# Editing a minibinder against a GIY-YIG nuclease family protein

Target, a GIY-YIG nuclease family protein: MTIAIGRWQFEGPYSHTSNLDNRSGVYAILDGRVDGMYWMIDIGESATVRARIENHDRANCWVRNQQGTLAVAVLYTPRFQQAGRRTIEQEIRSMYPLACGIR

Starting minibinder, 82 residues: MRREAREFARRFIELARRRDEEGIRRLLAEYENRLGDRFVPAVLREMKRRLRREGYRMARRIILAFLRAFGIVPANEEEFFQ

Modelled complex:
Amino acid sequence: MTIAIGRWQFEGPYSHTSNLDNRSGVYAILDGRVDGMYWMIDIGESATVRARIENHDRANCWVRNQQGTLAVAVLYTPRFQQAGRRTIEQEIRSMYPLACGIR
Amino acid sequence: MRREAREFARRFIELARRRDEEGIRRLLAEYENRLGDRFVPAVLREMKRRLRREGYRMARRIILAFLRAFGIVPANEEEFFQ
């Protein structure tokens, strides 16, 4: 199951972190408000995506902006280091207004 | 709300066809206080109706531009545009 975000195919969306591997990747926090559509809430990167999401300092922002069911999509990046993951993250931030993580 | 969705759809399509990013930003700001969960589906319905005779690639580009402006990702792009 995949969802296209920007020019990438993310795995998910998943409603529970048990569906995530704890691997290198870029993650998107999504809110399912209307059938067939997800609103972008946040985007980020981590060498250990599951741990990052389970212990995230912006989780309160996600809940504040949730109107439906929160979900997560992930693009695993086994060949990228942080710089490569940040490049993907920043490209997506430039495409979508995000409710959380805005500078 | 139906009247507002039709007018937004008409104006958005024209701006997106021309790739007028500043015009789109101004349009979004103008409708800022009218945007609710029901507005997006209503606009999409009107956009799809107006784009019926458009080629697939242009219609897809315009609708994707609209979704991105609202921070929306379709669950399945292929089913969404079929």
């Amino acid at each position: 199951m995949t969802i296209a975000i920007g020019r990438w195919q993310f795995e998910g969306p998943y409603s529970h972190t048990s569906n995530l591997d704890n691997r290198s990747g870029v993650y998107a926090i999504l809110d399912g408000r209307v059938d067939g559509m997800y609103w972008m809430i946040d985007i980020g990167e981590s060498a250990t995506v599951r741990a990052r999401i389970e212990n995230h300092d912006r989780a309160n922002c996600w809940v504040r902006n949730q109107q439906g069911t929160l979900a997560v999509a992930v693009l695993y990046t086994p060949r990228f280091q942080q710089a490569g993951r940040r490049t993907i993250e920043q490209e997506i931030r430039s495409m979508y207004p995000l409710a959380c993580g805005i500078r | 709300m139906r009247r507002e969705a039709r007018e937004f759809a008409r104006r958005f399509i024209e701006l997106a066809r021309r790739r007028d990013e500043e015009g789109i930003r101004r349009l979004l700001a103008e409708y800022e206080n009218r945007l609710g969960d029901r507005f997006v589906p209503a606009v999409l319905r009107e956009m799809k109706r107006r784009l019926r005779r458009e080629g697939y690639r242009m219609a897809r580009r315009i609708i994707l531009a609209f979704l991105r402006a609202f921070g929306i990702v379709p669950a399945n792009e292929e089913e969404f545009f079929q």

The site centred on the target strand from Met37 to Met40. Binder Gly71, Val73 and Ala75 made backbone hydrogen bonds to target Met40, Tyr38 and Gly36, respectively. Binder Val40, Ile72 and Phe80 together covered target Met37 and Trp39, while binder Val73 reached target Ile3, Ile5, Met40 and Tyr96.

All structures and binding outcomes here were computed, and none was measured. Each design was made from the best one so far, called the baseline.

## 1. Arg68Glu and Gly71Ala

Binder Arg68, in helix 4, had rested against target Tyr96, and Gly71, in the following loop, had bonded to the backbone of target Met40. The pair strengthened the predicted interaction, and both edits entered the baseline.

Ala71 kept the bond and added packing against target Tyr96 and Pro97. Glu68 only grazed target Met95, Tyr96 and Pro97, and binder Val73 lost contact with target Met40. The new methyl may have filled a small gap and steadied the loop, though neither edit was tested alone.

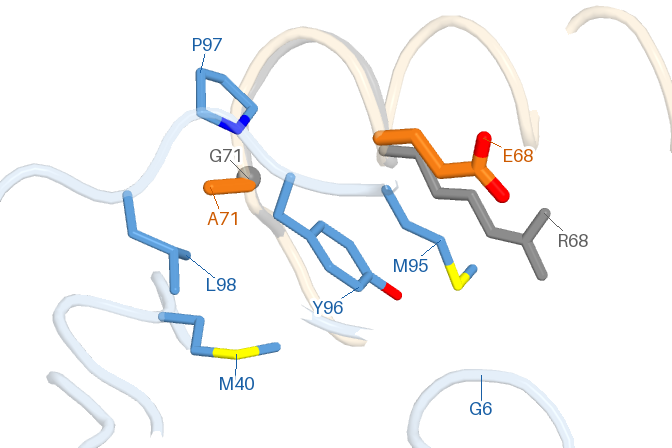
Gly71Ala and Arg68Glu near target Met40, Tyr96 and Pro97, with old side chains gray, new ones orange and target residues blue. Dashes in these pictures mark polar contacts in a single prediction; the text goes by what most predictions agree on, which may be fewer bonds.

## 2. Ala71Tyr and Val73Gln

Binder Ala71 had touched target Tyr96 and Pro97, and Val73, in the binder's strand, had touched target Ile3, Ile5 and Tyr96. The predicted change in binding was a large decrease, and the baseline stood.

No reliable bound arrangement emerged. Tyrosine may have been too bulky, and polar glutamine may have suited the hydrophobic patch poorly.

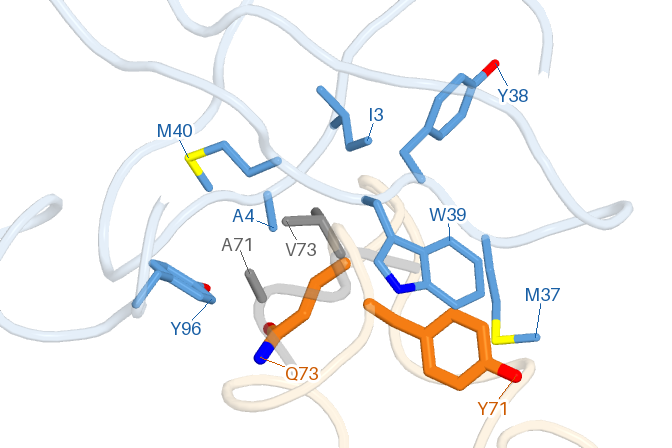
Ala71Tyr and Val73Gln laid onto the earlier pose, near target Ile3, Met40 and Tyr96.

## 3. Leu44Val and Ile72Val

Binder Leu44, in helix 3, had brushed target Met37, while strand residue Ile72 had lain against target Met37 and Trp39. Prediction placed the design above the baseline, and both edits were carried forward.

Val72 kept both partners, and Val44 settled onto Met37. Binder Val73 exchanged target Ile5 for Tyr38, and binder Ala71 lost target Tyr96. The smaller side chains perhaps let the binder sit closer around Met37.

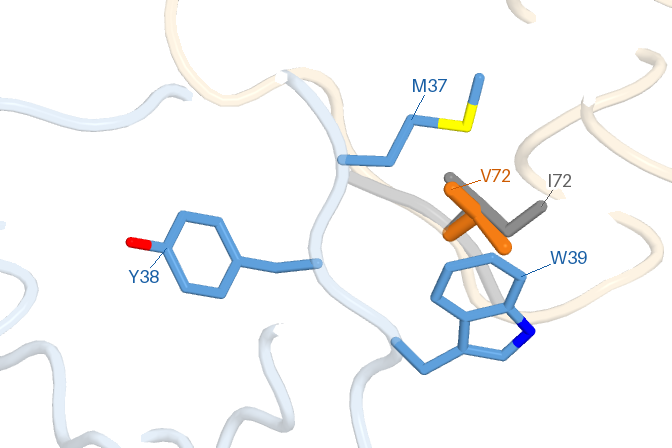
Ile72Val beside target Met37, Tyr38 and Trp39.

## 4. Pro41Val and Ala69Leu

Binder Pro41, in helix 3, had contacted target Val34 and Met37, and Ala69, in helix 4, had just reached target Pro97. These edits strengthened the modelled interaction and joined the baseline.

Both new residues kept those contacts. Binder Asp37 gained a hydrogen bond to target Trp39, while binder Val40, Val44 and Val73 lost packing against target Trp39, Met37 and Tyr38, respectively. Replacing proline may have relaxed helix 3 and repositioned Asp37, although Leu69 could also have contributed.

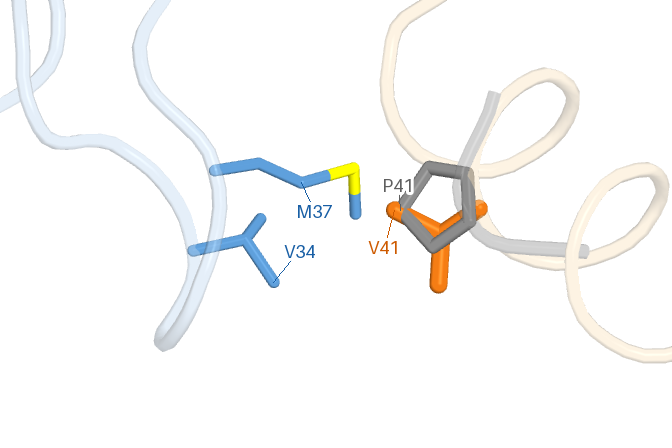
Pro41Val beside target Val34 and Met37.

## 5. Asp37Ser and Ala75Val

Binder Asp37 had formed a salt bridge with target Arg33 besides its bond to Trp39. Binder loop residue Ala75 had sat against target Gly36 and Tyr38. The computed change in binding was a decrease, so neither edit was kept.

Ser37 hydrogen-bonded to target Arg33 and Gln67, and Val75 touched target Ile3, Pro13 and Tyr38. Losing the charge pair may have outweighed the added packing.

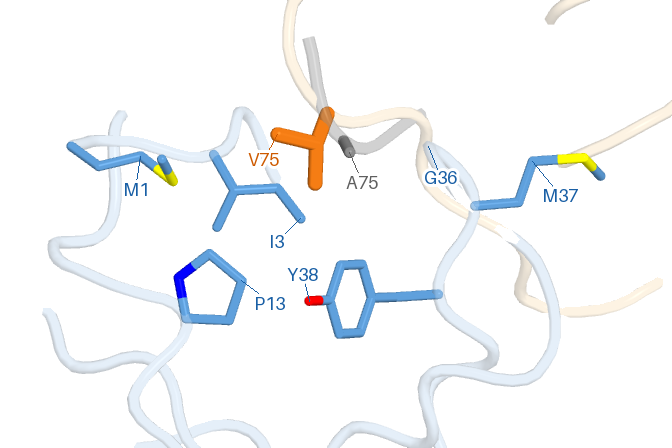
Ala75Val among target Ile3, Pro13, Gly36 and Tyr38.

## 6. Glu68Met and Phe80Val

In the baseline, binder Glu68 had leaned on target Tyr96, and Phe80, in helix 5, on target Met37. Modelling put this design below the baseline.

Met68 still met Tyr96, but Val80 made no lasting target contact. Valine was probably too short to replace the aromatic ring.

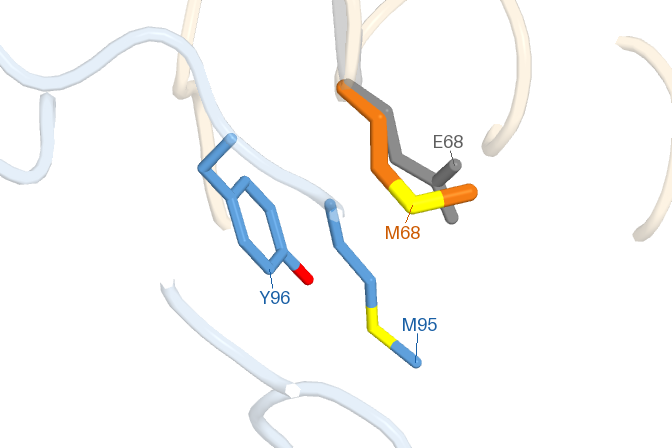
Glu68Met beside target Met95 and Tyr96.

## 7. Ala71Leu and Glu77Tyr

Binder Ala71 had bonded to target Met40 and touched Pro97, while Glu77, in helix 5, had skimmed target Ala4. The edits greatly weakened the predicted interaction and were dropped.

The binder could not be placed with confidence. As in design 2, a large residue at position 71 may have crowded the backbone pairing, though Tyr77 could have shared the blame.

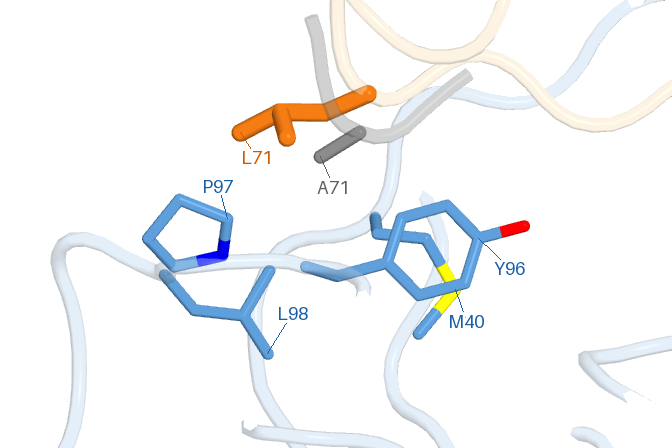
Ala71Leu near target Met40, Tyr96, Pro97 and Leu98.

## 8. Leu67Val and Glu68Leu

In binder helix 4, Leu67 had lightly touched target Met37, and Glu68 had rested on target Tyr96. The expected change in binding was a decrease, leaving the baseline in place.

Val67 had no stable contact, while Leu68 stayed on Tyr96. Binder Val73 and Glu77 gained packing against target Met40 and Ala4, respectively, so the contacts did not readily explain the result. Valine's weaker preference for helices was one possible cause.

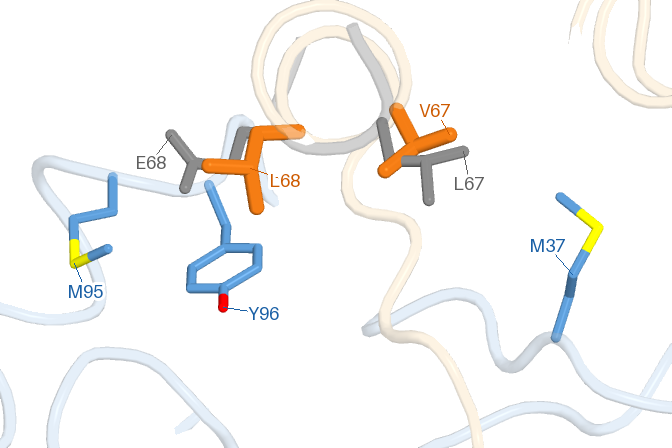
Glu68Leu and Leu67Val near target Met37, Met95 and Tyr96.

## 9. Val73His and Ala75Gly

Binder Val73 had contacted target Ile3 and Tyr96, and Ala75 had contacted target Gly36 and Tyr38. The prediction fell far below the baseline.

His73 kept its partners, added target Ile5 and Met40, and hydrogen-bonded to the backbone of target Ala4. Gly75 retained only its backbone bond. Burying a polar ring and loosening the loop may have cost more than the new contacts returned.

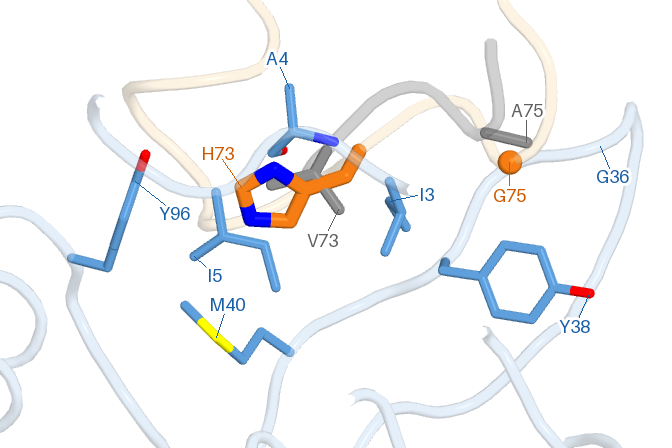
Val73His and Ala75Gly among target Ile3, Ala4, Ile5, Gly36 and Tyr38.

## 10. Val41Glu and Glu77Tyr

Binder Val41 had covered target Val34 and Met37, and Glu77 had grazed target Ala4. The pair sharply weakened the computed interaction and was not kept.

Glu41 touched only Val34, Tyr77 found no steady partner, and binder Asp37 lost its hydrogen bond to target Trp39. A charge against two hydrophobic side chains was a plausible cause, though its effect was not isolated.

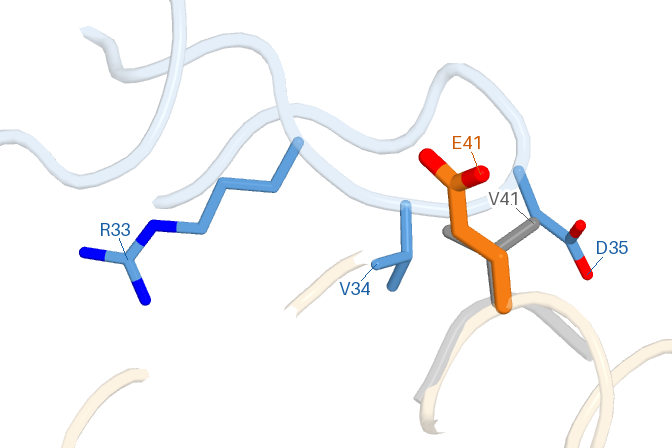
Val41Glu near target Arg33, Val34 and Asp35, with the old binder laid onto the new pose.

## 11. Ala75Asp and Glu77Lys

Binder Ala75 had nestled against target Gly36 and Tyr38, with Glu77 at the fringe of target Ala4. The predicted change in binding was a decrease, and the baseline held.

Asp75 kept Gly36 but lost Tyr38, and Lys77 made no persistent contact. Binder Val73 regained target Ile5, and binder Asn76 bonded to target Gln9. The carboxylate was probably a poorer neighbour for the Tyr38 ring than a methyl.

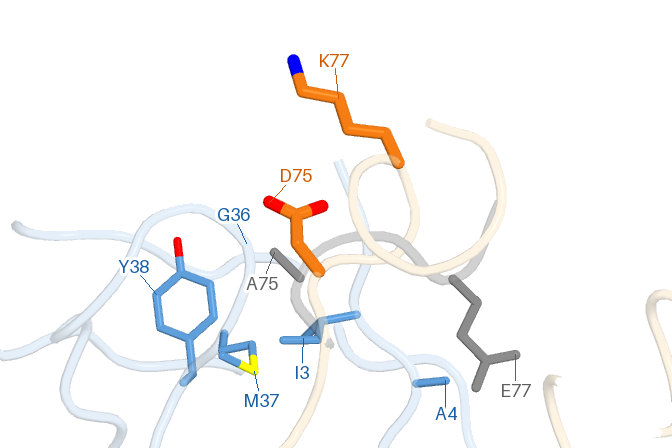
Ala75Asp and Glu77Lys near target Ala4, Gly36 and Tyr38.

## 12. Ala75Ser and Phe80Asn

Binder Ala75 had touched target Gly36 and Tyr38, and Phe80 had covered target Met37. Modelling placed the design far below the baseline.

There was no trustworthy pose to inspect. Both edits made nonpolar contact residues polar, and losing the Phe80 ring was a likely factor, consistent with design 6.

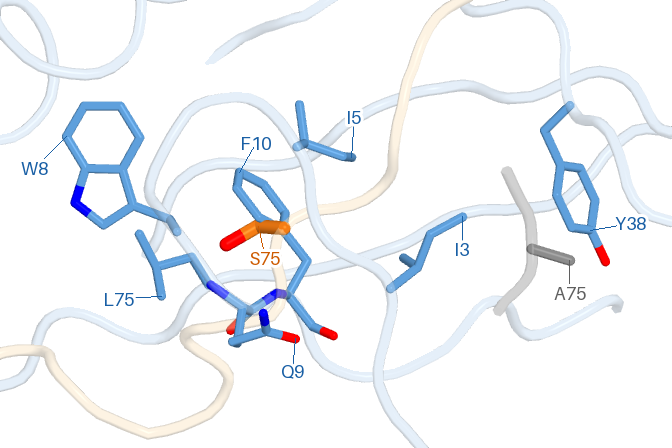
Ala75Ser laid onto the earlier pose, with target Ile3, Ile5, Trp8, Phe10 and Tyr38.

## 13. Leu67Ile and Val72Ala

Binder Leu67 had brushed target Met37, and Val72 had lain on target Met37 and Trp39. The edits left the predicted interaction about the same, and the baseline was retained.

Ala72 kept both partners, and Ile67 packed against Met37. Smaller shifts went both ways: target Trp39, for example, regained binder Val40 but lost its bond to binder Asp37. Gains and losses may have cancelled.

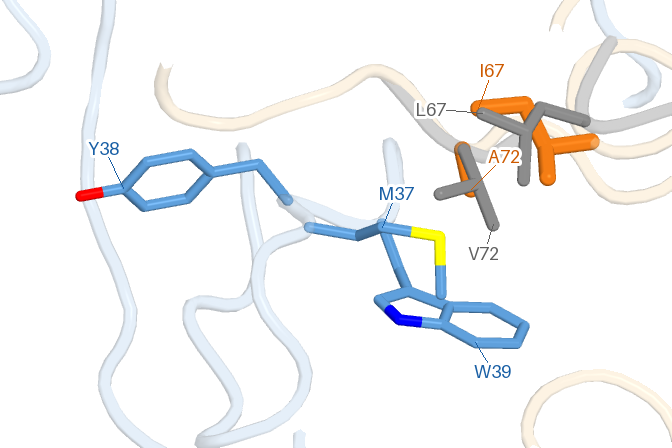
Val72Ala and Leu67Ile beside target Met37, Tyr38 and Trp39.

## 14. Glu68Asp and Leu69Met

Binder Glu68 had rested against target Tyr96, and Leu69 had only skimmed target Pro97. The computed change in binding was essentially none, and neither edit was adopted.

Asp68 and Met69 reproduced those contacts. Each preserved its predecessor's character, acidic or hydrophobic, which probably explained the tolerance.

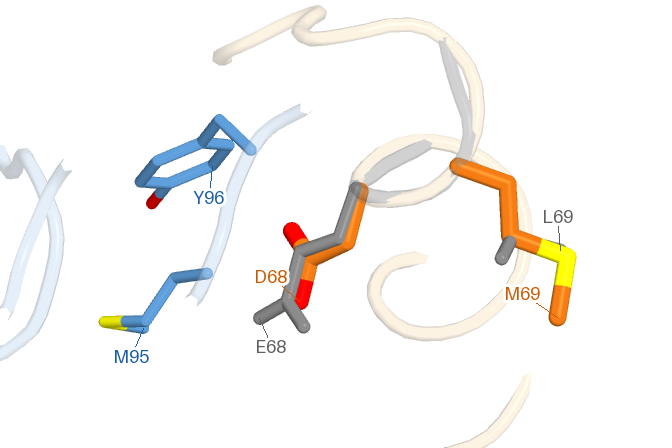
Glu68Asp and Leu69Met near target Met95 and Tyr96.

## 15. Val73Leu and Ala75Arg

Binder Val73 had met target Ile3 and Tyr96, and Ala75 had met target Gly36 and Tyr38. Prediction put the pair below the baseline.

Leu73 added target Ile5. Arg75 added target Gly32 and Met37 and bonded to the backbone of target Arg33. However, binder Asp37 lost its bond to target Trp39, and binder Val41 shifted from target Val34 to Asp35. The larger residues may have nudged helix 3 out of a better position.

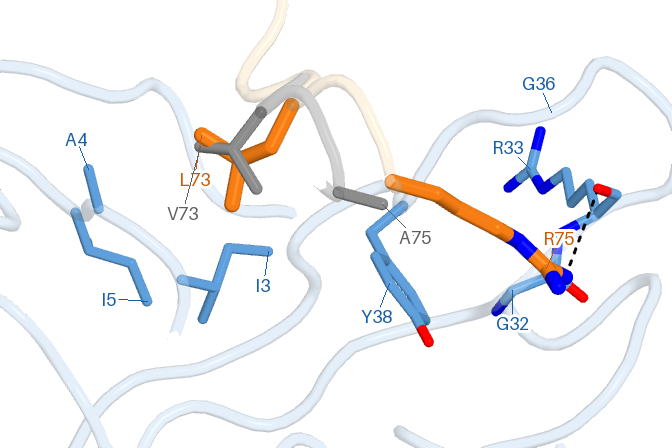
Val73Leu and Ala75Arg among target Ile3, Ile5, Gly32, Arg33 and Tyr38.

## 16. Ala71Glu and Phe80Ile

Binder Ala71 had sat by target Met40 and Pro97, and Phe80 against target Met37. The edits greatly weakened the modelled interaction and were discarded.

No dependable pose was found. Crowding at position 71 again fitted the result, possibly compounded by a buried charge and the missing aromatic ring.

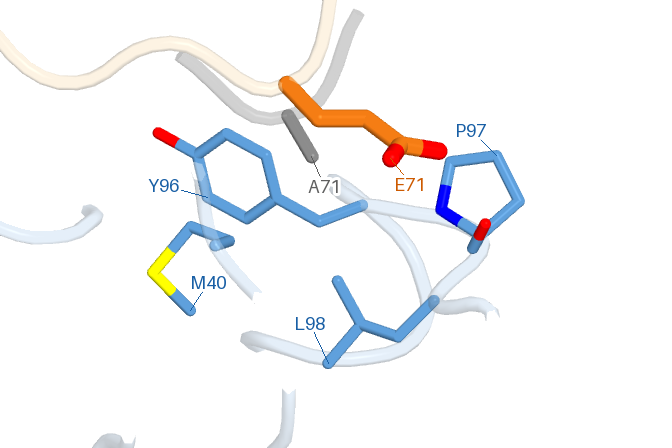
Ala71Glu near target Met40, Tyr96, Pro97 and Leu98.

## 17. Glu68Tyr and Ala75Tyr

Binder Glu68 had touched target Tyr96, and Ala75 had touched target Gly36 and Tyr38. The expected change in binding was a decrease, so the baseline stayed.

Both tyrosines kept those partners, with Tyr68 adding target Met95 and Tyr75 adding target Met1, Ile3 and Pro13. These contacts did not explain the decline. Losing the acid at 68 or accommodating a ring at 75 may have carried a cost.

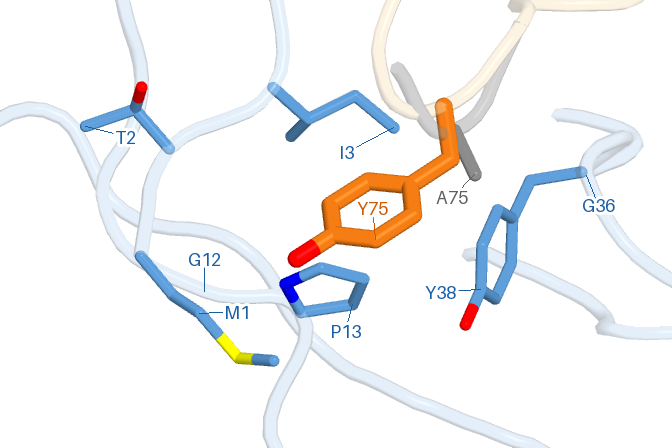
Ala75Tyr among target Met1, Ile3, Pro13, Gly36 and Tyr38.

## The resulting design and what the target wanted

Design 4 was the best overall, with a confidently modelled interface and predicted binding far better than the start. It carried Pro41Val, Leu44Val, Arg68Glu, Ala69Leu, Gly71Ala and Ile72Val.

Final sequence: MRREAREFARRFIELARRRDEEGIRRLLAEYENRLGDRFVVAVVREMKRRLRREGYRMARRIILAFLELFAVVPANEEEFFQ

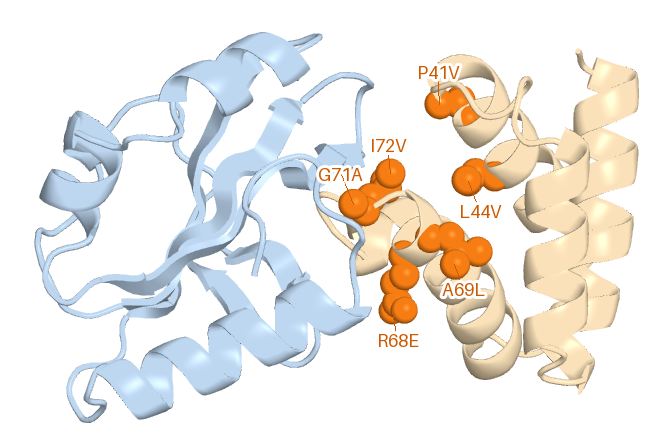
The whole final complex, with the target pale blue, the binder pale orange and side chains that differ from the start as orange spheres.

Because edits came in pairs, preferences at single positions remained inferences. The predictions favored backbone pairing from binder positions 71, 73 and 75 to target Met40, Tyr38 and Gly36, supported by compact nonpolar side chains. These were alanine at 71 against target Pro97, valine at 73 against target Ile3 and Tyr96, and alanine at 75 against target Gly36 and Tyr38. Valine at 72 covered target Met37 and Trp39, and alanine was tolerated there alongside Leu67Ile.

Around that strand, the predictions favored binder Phe80 on target Met37, binder Val41 on target Val34 and Met37, and binder Asp37 engaging target Arg33 and Trp39. An acidic residue, glutamate or aspartate, suited binder position 68 beside target Tyr96.

They disfavored designs with larger residues at binder position 71, polar residues at 73, a negative charge at 41, or any tested replacement of Ala75 or Phe80. Extra contacts from bigger side chains often came with weaker predicted binding, so a close fit along the target strand appeared to matter more than reach.